# A nanobody interface on a streptococcal GNAT acetyltransferase

The nanobody covers a patch of helices and loops on a Streptococcus acetyltransferase of the GNAT family, where acidic side chains lie alongside hydrophobic ones. Every structure here, like every gain, loss or tie, is a computational estimate rather than a measurement.

Target: MAITGIEQADILEIDKQVRLRRYDGQHDFSFEWHQDLELVWLIDGDQERYSLDLLNRMYDYLSKNGECYFIEIFEDNQFIPIGDVTLFADDFAIAIGDKRYWKKGIGTKVLQRMIERAREVGLEEIPVEEIYDWNTGPRKLFEKCGFEAVEKTKKGWSYKMIL

Starting nanobody: QVQLVESGGGLVQAGGSLRLSCAASGSIFFILRAGWYRQAPGKERELVAAISNDGSTNYADSVKGRFTISRDNAKNTVYLQMNSLKPEDTAVYYCNFKVKQSFYRGTNKEDYWGKGTPVTVSS

Predicted structure:
Amino acid sequence: MAITGIEQADILEIDKQVRLRRYDGQHDFSFEWHQDLELVWLIDGDQERYSLDLLNRMYDYLSKNGECYFIEIFEDNQFIPIGDVTLFADDFAIAIGDKRYWKKGIGTKVLQRMIERAREVGLEEIPVEEIYDWNTGPRKLFEKCGFEAVEKTKKGWSYKMIL
Amino acid sequence: QVQLVESGGGLVQAGGSLRLSCAASGSIFFILRAGWYRQAPGKERELVAAISNDGSTNYADSVKGRFTISRDNAKNTVYLQMNSLKPEDTAVYYCNFKVKQSFYRGTNKEDYWGKGTPVTVSS
């Protein structure tokens, strides 16, 4: 979904192994990621497994309100989805659902590419509504990429990056 | 602002039935988990029944087999069917919604409580 009057790209290239592919309405493969309570706790601050109804509503929301992409890895001569990333005018969200690819530097590559995308579409900043106090991995990732804490929230801090 | 409104309470004879409803005013994106709690005079508020977004339910031992929680996601409404009521079920019944107000992966207001609906079961 366009957020600044510039059309969402079909593919955002990163390197030979990682790309971002525009959400196309098909997300059934992500259901298993959202059955993992560790993942759900990190991304939502909650321990409720997703129903199919919740999963469908989530991607409908992401794709209607922002530029929603699947994070894809080139493996076995094809790209496979391992997570998602969405750029909104007023927030930013990233989740790597396939734990095999955690701590492999992929989050950094994705965030850096999305910072570039935010500049391409003319945003002046990338706000992040909240990063939870207990969610240290994302906090360190965002800080490493140039995001700074702005104000205390109920469960953590808001962040932003000036572009 | 979201406000929860309970209805369906009142006075009923032992052995009777009541159906409580809880609906949200205002914008609720998605109810992750809803529950009914009750509080009798001089006692702490206790969980009666809960229902998760996948439809799984949890009941207090004292109401199992007599009470049924259900939800209608299209209406953002949660129900408690109370059958075979006993005088010890007398309490003020409160609904609680744990809500996801957006999918920004951040916190919105997550918990809403109703003002309560009194239920009196006479012998």

Numbering runs sequentially along each chain, without an antibody scheme. Each trial makes two mutations in the template, the best nanobody so far, so neither can take sole credit or blame.

## The CDR1 and CDR2 contacts and the CDR3 flanks

Trial 1 combines Ser52→Asp in CDR2 with Glu110→Ile in CDR3. Ser52 hydrogen-bonds to target Glu48, while Glu110 has no stable contact. The pair is computed to be unfavorable. No reliable binding geometry emerges, but repulsion between the new aspartate and target Glu48 is plausible.

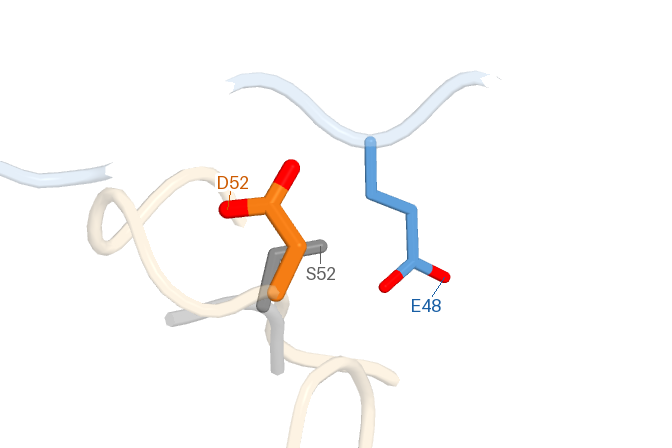
Ser52→Asp beside target Glu48, with the old side chain gray, the new one orange and the target blue. Dashes in these pictures mark polar contacts in a single prediction; the discussion ignores those that don't recur across predictions.

Trial 2 makes Glu110→Pro and, in CDR1, Phe30→Met, replacing a ring that rests on the target's helical Leu54 and Arg57. The computed effect is strongly unfavorable, and the complex is too uncertain to read. Methionine may fit the helix less well, or proline may distort CDR3.

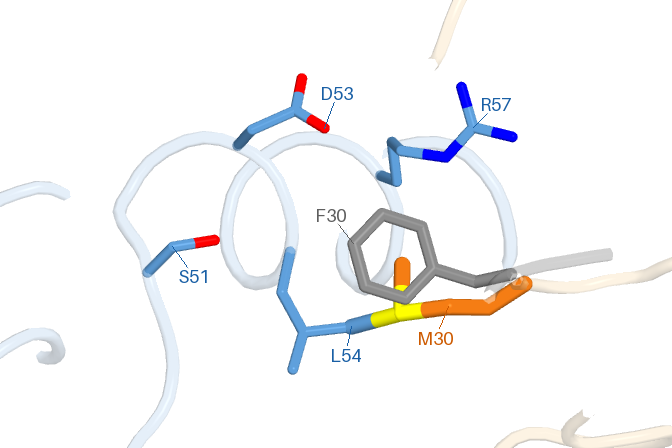
Phe30→Met near target Leu54 and Arg57.

In trial 3, Phe30→Tyr changes the same ring, and Leu32→Asn replaces a CDR1 residue that grazes target Asp46, Glu48 and Leu54. This is computed to be unfavorable. There are no dependable contacts to inspect, though losing leucine's hydrophobic bulk could unsettle the loop.

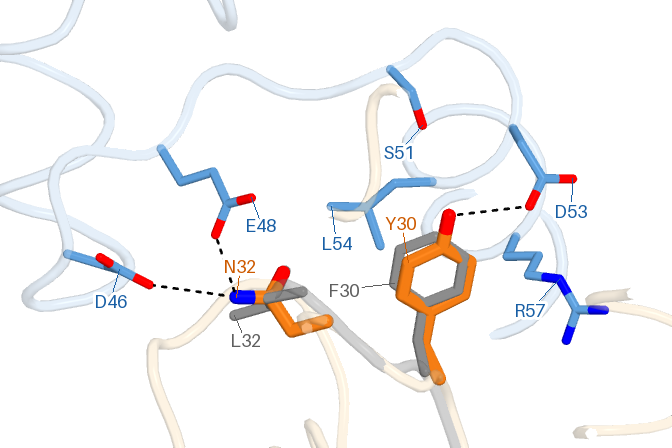
Phe30→Tyr and Leu32→Asn with target Glu48, Leu54 and Arg57.

Trial 4 pairs Phe30→Leu, again at the helix contact, with Ser102→Phe at a CDR3 position lacking a regular partner. The computed outcome is unfavorable, with the nanobody's placement unresolved. Together with the methionine variant, it suggests that position 30 prefers an aromatic ring.

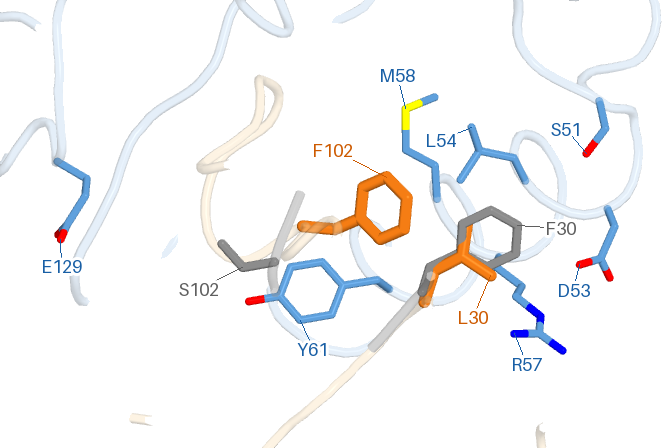
Phe30→Leu and Ser102→Phe with target Leu54, Arg57 and Tyr61.

Trial 5 introduces Asn53→Trp in CDR2 and Lys98→Arg in CDR3. Asn53 hydrogen-bonds to target Ser51 and the backbone of target Arg49, and Lys98 forms a salt bridge with target Asp46. These mutations are computed to be strongly unfavorable. No trustworthy pose results, but tryptophan probably cannot reproduce the small amide's hydrogen bonding.

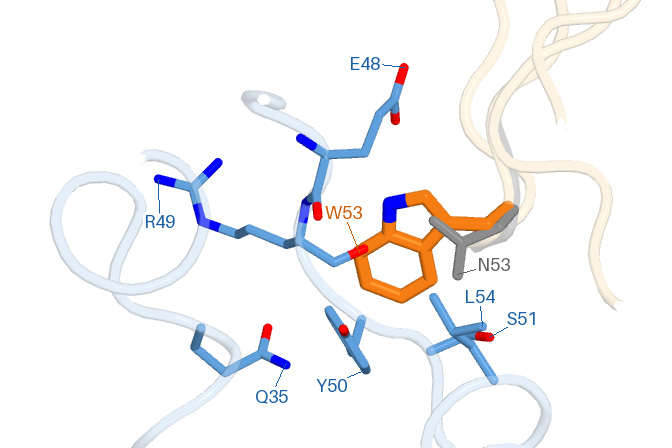
Asn53→Trp, overlaid on the template's pose, near target Arg49 and Ser51.

## CDR3 and the acidic loops

Trial 6 tests Lys98→Ser, removing that bridge, and Phe103→Tyr, altering a ring that lies against target Leu54, Met58 and Tyr61. The result is computed to be neutral, and the template stays. Neither new residue holds a contact, and binder Ser52 loses its hydrogen bond. CDR1 may compensate, as Phe29's backbone bonds to target Arg57 and Phe30 reaches target Asp53.

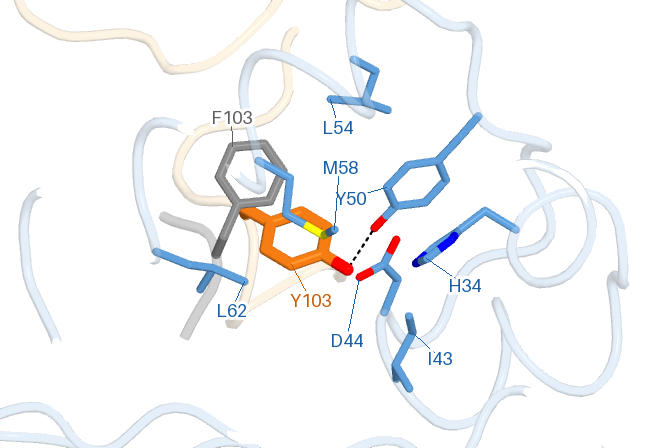
Phe103→Tyr with target Tyr50, Leu54 and Met58.

Trial 7 changes two CDR3 residues without lasting contacts, through Ser102→Trp and Asn108→His. It is computed to be unfavorable, and the uncertain pose offers no explanation. Both aromatic replacements at position 102 accompany losses, so bulk may be unwelcome there.

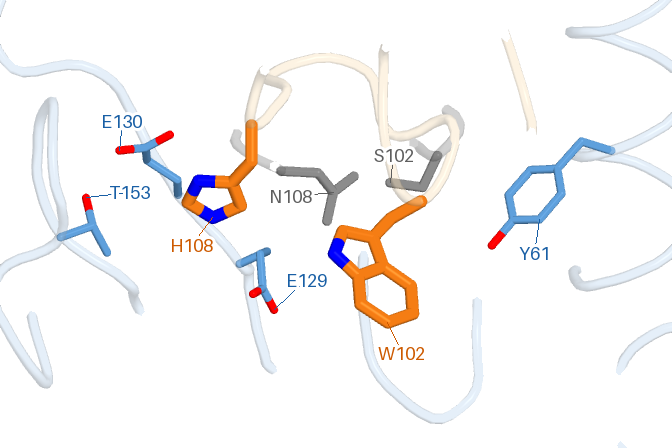
Ser102→Trp and Asn108→His with target Tyr61, Glu129 and Glu130.

In trial 8, Asn53→Asp alters the amide bonded to the target loop, and Thr107→Ile removes a CDR3 hydroxyl bonded to target Glu130. Together they are computed to be strongly unfavorable. The new contacts cannot be assigned, but neither replacement side chain can donate a hydrogen bond, and extra negative charge probably suits this surface poorly.

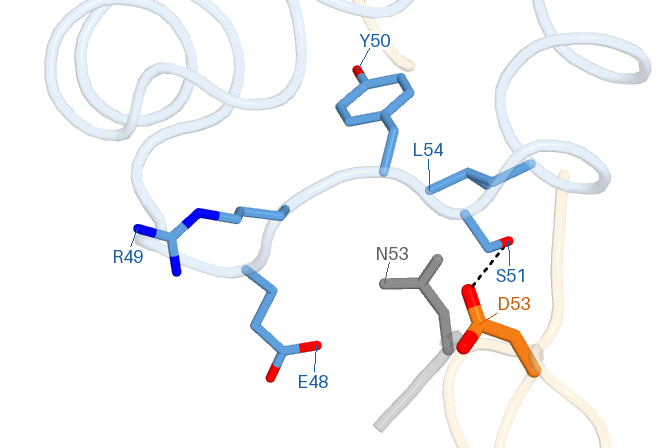
Asn53→Asp beside target Glu48, Arg49 and Ser51.

Trial 9 makes Ser52→Lys and Tyr104→Lys. The serine bonds to target Glu48, and the CDR3 tyrosine leans on target Phe88 and Asp91. This combination is computed to be strongly favorable and becomes the template. Lys104 lies against target Tyr61 and Phe88 and forms salt bridges with target Asp91 and Glu129, while binder Lys52 and Leu32 touch target Glu48. Lysine seems well matched to position 104, offering a hydrocarbon stem to the rings and a charged tip to the acids.

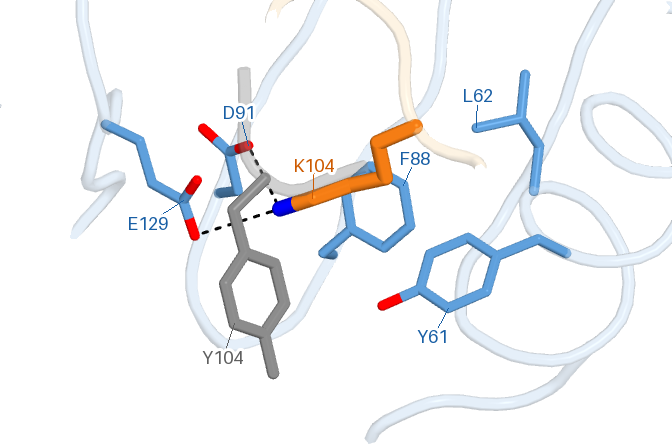
Tyr104→Lys among target Tyr61, Phe88, Asp91 and Glu129, with the old binder overlaid on the new pose.

## The middle of CDR3

Trial 10 brings Asp54→Tyr and Arg105→Phe. In the template, CDR2's Asp54 skims target Arg49 and Ser51. Arg105 hydrogen-bonds to the target's His34 and Tyr59, rests against its Ile43 and Met58, and pairs with its Asp84. The computed result is strongly unfavorable. Binder Tyr54 settles onto target Arg49 and Ser51, but the nanobody shifts: Phe105 moves to target Val128, Ile131 and Pro138, and Lys104 loses its bridge to target Asp91. Arginine likely anchors the loop through polar contacts that phenylalanine cannot make.

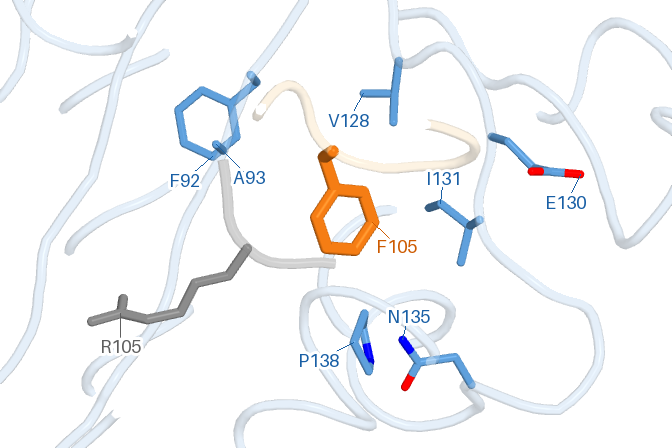
Arg105→Phe near target Val128, Ile131 and Pro138, with the old binder superposed on the new pose.

Trial 11 combines Phe103→Trp and Gly106→Ser. Phe103 now sits on target Arg57 and Tyr61, and Gly106's backbone hydrogen-bonds to target Asp44 and Tyr132. The pair is computed to be strongly unfavorable. Trp103 meets target Tyr61 and Leu62, Ser106 only brushes the glycine's partners, and binder Arg33 loses its bridge to target Asp46. Added bulk may keep CDR3 from seating closely.

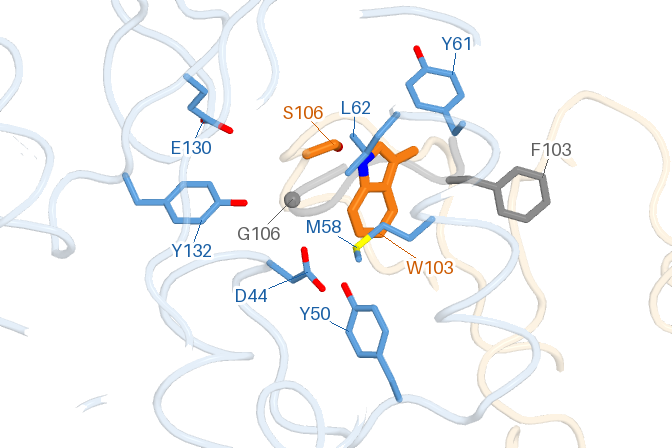
Phe103→Trp and Gly106→Ser with target Asp44, Tyr61, Leu62 and Tyr132.

Trial 12 replaces the same glycine through Gly106→Tyr and adds Arg33→Trp in CDR1, where arginine forms salt bridges with target Asp46 and Glu48. Here too the computed effect is strongly unfavorable. Trp33 hardly reaches target Glu48, whereas Tyr106 engages target Ile43, Ala93, Ile94 and Pro138. Those contacts apparently fail to repay the loss of the charge pairing and the glycine's hydrogen bonds.

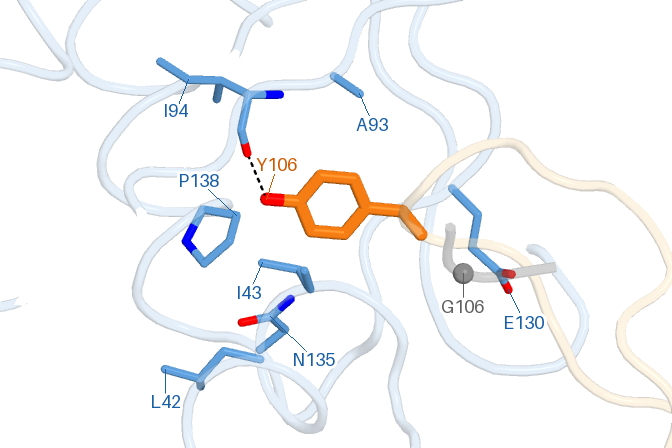
Gly106→Tyr among target Ile43, Ala93, Ile94 and Pro138.

## The target helix and the Glu48 loop

Trial 13 makes Phe29→Leu and Phe30→Tyr in CDR1. Phe29 only grazes target Arg57, while Phe30 covers target Leu54 and Arg57. The mutations are computed to be favorable, and both enter the template. Leu29 has no persistent contact, but Tyr30 keeps the ring's packing and hydrogen-bonds to target Asp53, a plausible source of the gain. This points toward Leu32→Asn as the problem in trial 3, although the template differs.

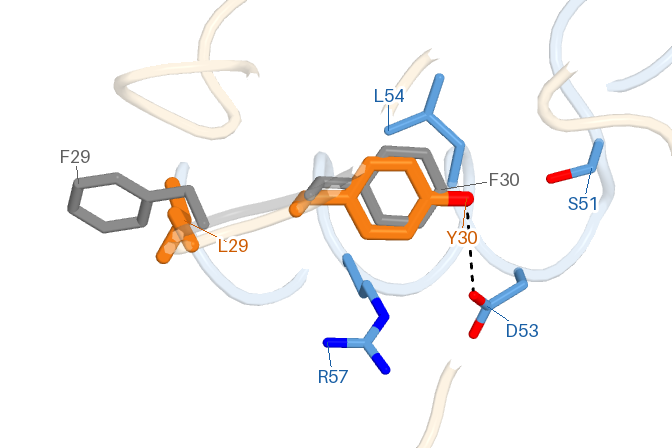
Phe29→Leu and Phe30→Tyr with target Asp53, Leu54 and Arg57.

In trial 14, Arg33→Thr removes the charge paired with target Asp46 and Glu48, and Phe103→Val removes a ring lying on target Leu54, Arg57 and Tyr61. This is computed to be strongly unfavorable. Thr33 manages a hydrogen bond to target Glu48, while Val103 keeps the ring's partners and adds target Met58. The lost charge is therefore the likelier cause.

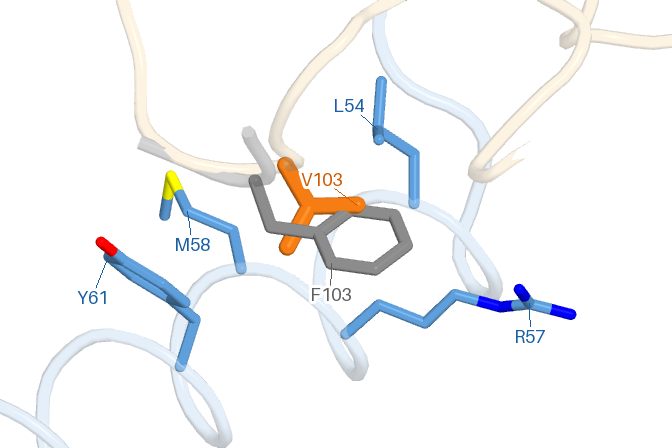
Phe103→Val against target Leu54, Arg57, Met58 and Tyr61.

Trial 15 pairs the reversion Lys52→Ser with Lys100→Leu in CDR3. These lysines rest on target Glu48 and Leu54, respectively. The computed outcome is favorable, and both mutations are kept. Ser52 regains its hydrogen bond to target Glu48, Leu100 only skims target Leu54, and binder Arg33 gives up its bridge to target Asp46. The restored bond may help, and the result suggests that trial 9 owes more to Lys104 than to Lys52.

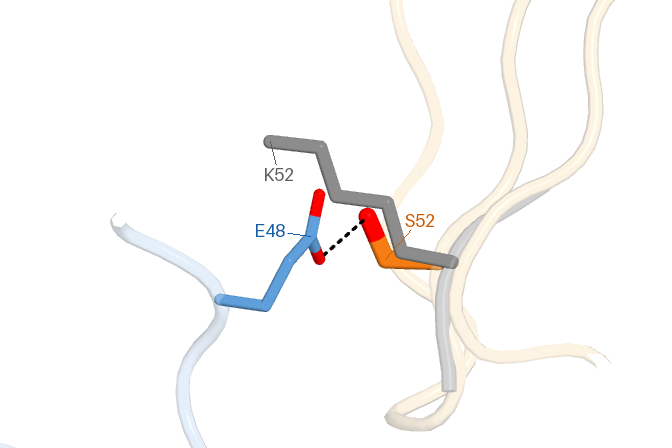
Lys52→Ser beside target Glu48.

Trial 16 tests Leu32→Ala with Arg105→Phe. Leu32 lies against target Glu48, and Arg105 engages target His34, Ile43, Met58 and Asp84. The variant is computed to be strongly unfavorable. Ala32 scarcely reaches its partner, Phe105 relocates toward target Val128 and Ile131, and the shifted nanobody loses its Lys104 salt bridges. The resemblance to trial 10 supports an anchoring role for arginine.

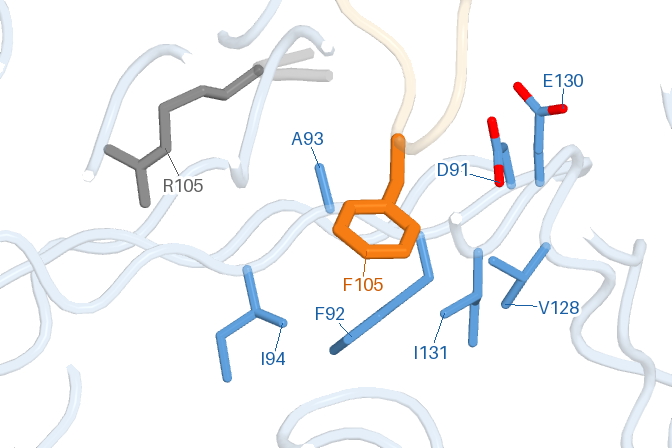
Arg105→Phe near target Ala93, Val128 and Ile131, with the old binder overlaid on the new pose.

## The interface as a whole

The best design comes from trial 15 and carries Phe29→Leu, Phe30→Tyr, Lys100→Leu and Tyr104→Lys. Relative to the start, this set is computed to be strongly favorable, with a confidently predicted interface.

Final nanobody: QVQLVESGGGLVQAGGSLRLSCAASGSILYILRAGWYRQAPGKERELVAAISNDGSTNYADSVKGRFTISRDNAKNTVYLQMNSLKPEDTAVYYCNFKVLQSFKRGTNKEDYWGKGTPVTVSS

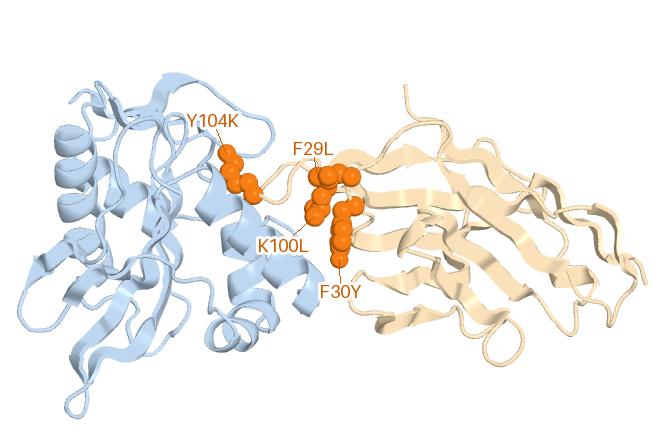
The final complex, with the target pale blue, the nanobody pale orange and side chains that differ from the start as orange spheres.

The predictions favor long, positive side chains aimed at particular acids: binder Arg33 at target Glu48, Lys104 at target Asp91 and Glu129, and Arg105 at target Asp84. Along the target's Leu54 to Tyr61 helix, they favor tyrosine at binder position 30 and retain phenylalanine at 103. The target's Glu48 to Ser51 loop appears to suit the binder's small, polar Ser52 and Asn53, supported by Leu32, while glycine at 106 lets the backbone approach target Asp44.

Within the limits of paired mutations, the predictions argue against acids at binder positions 52 and 53, bulky rings at 53 and 102, nonaromatic residues at 30, any side chain at 106, and the loss of arginine at 33 or 105.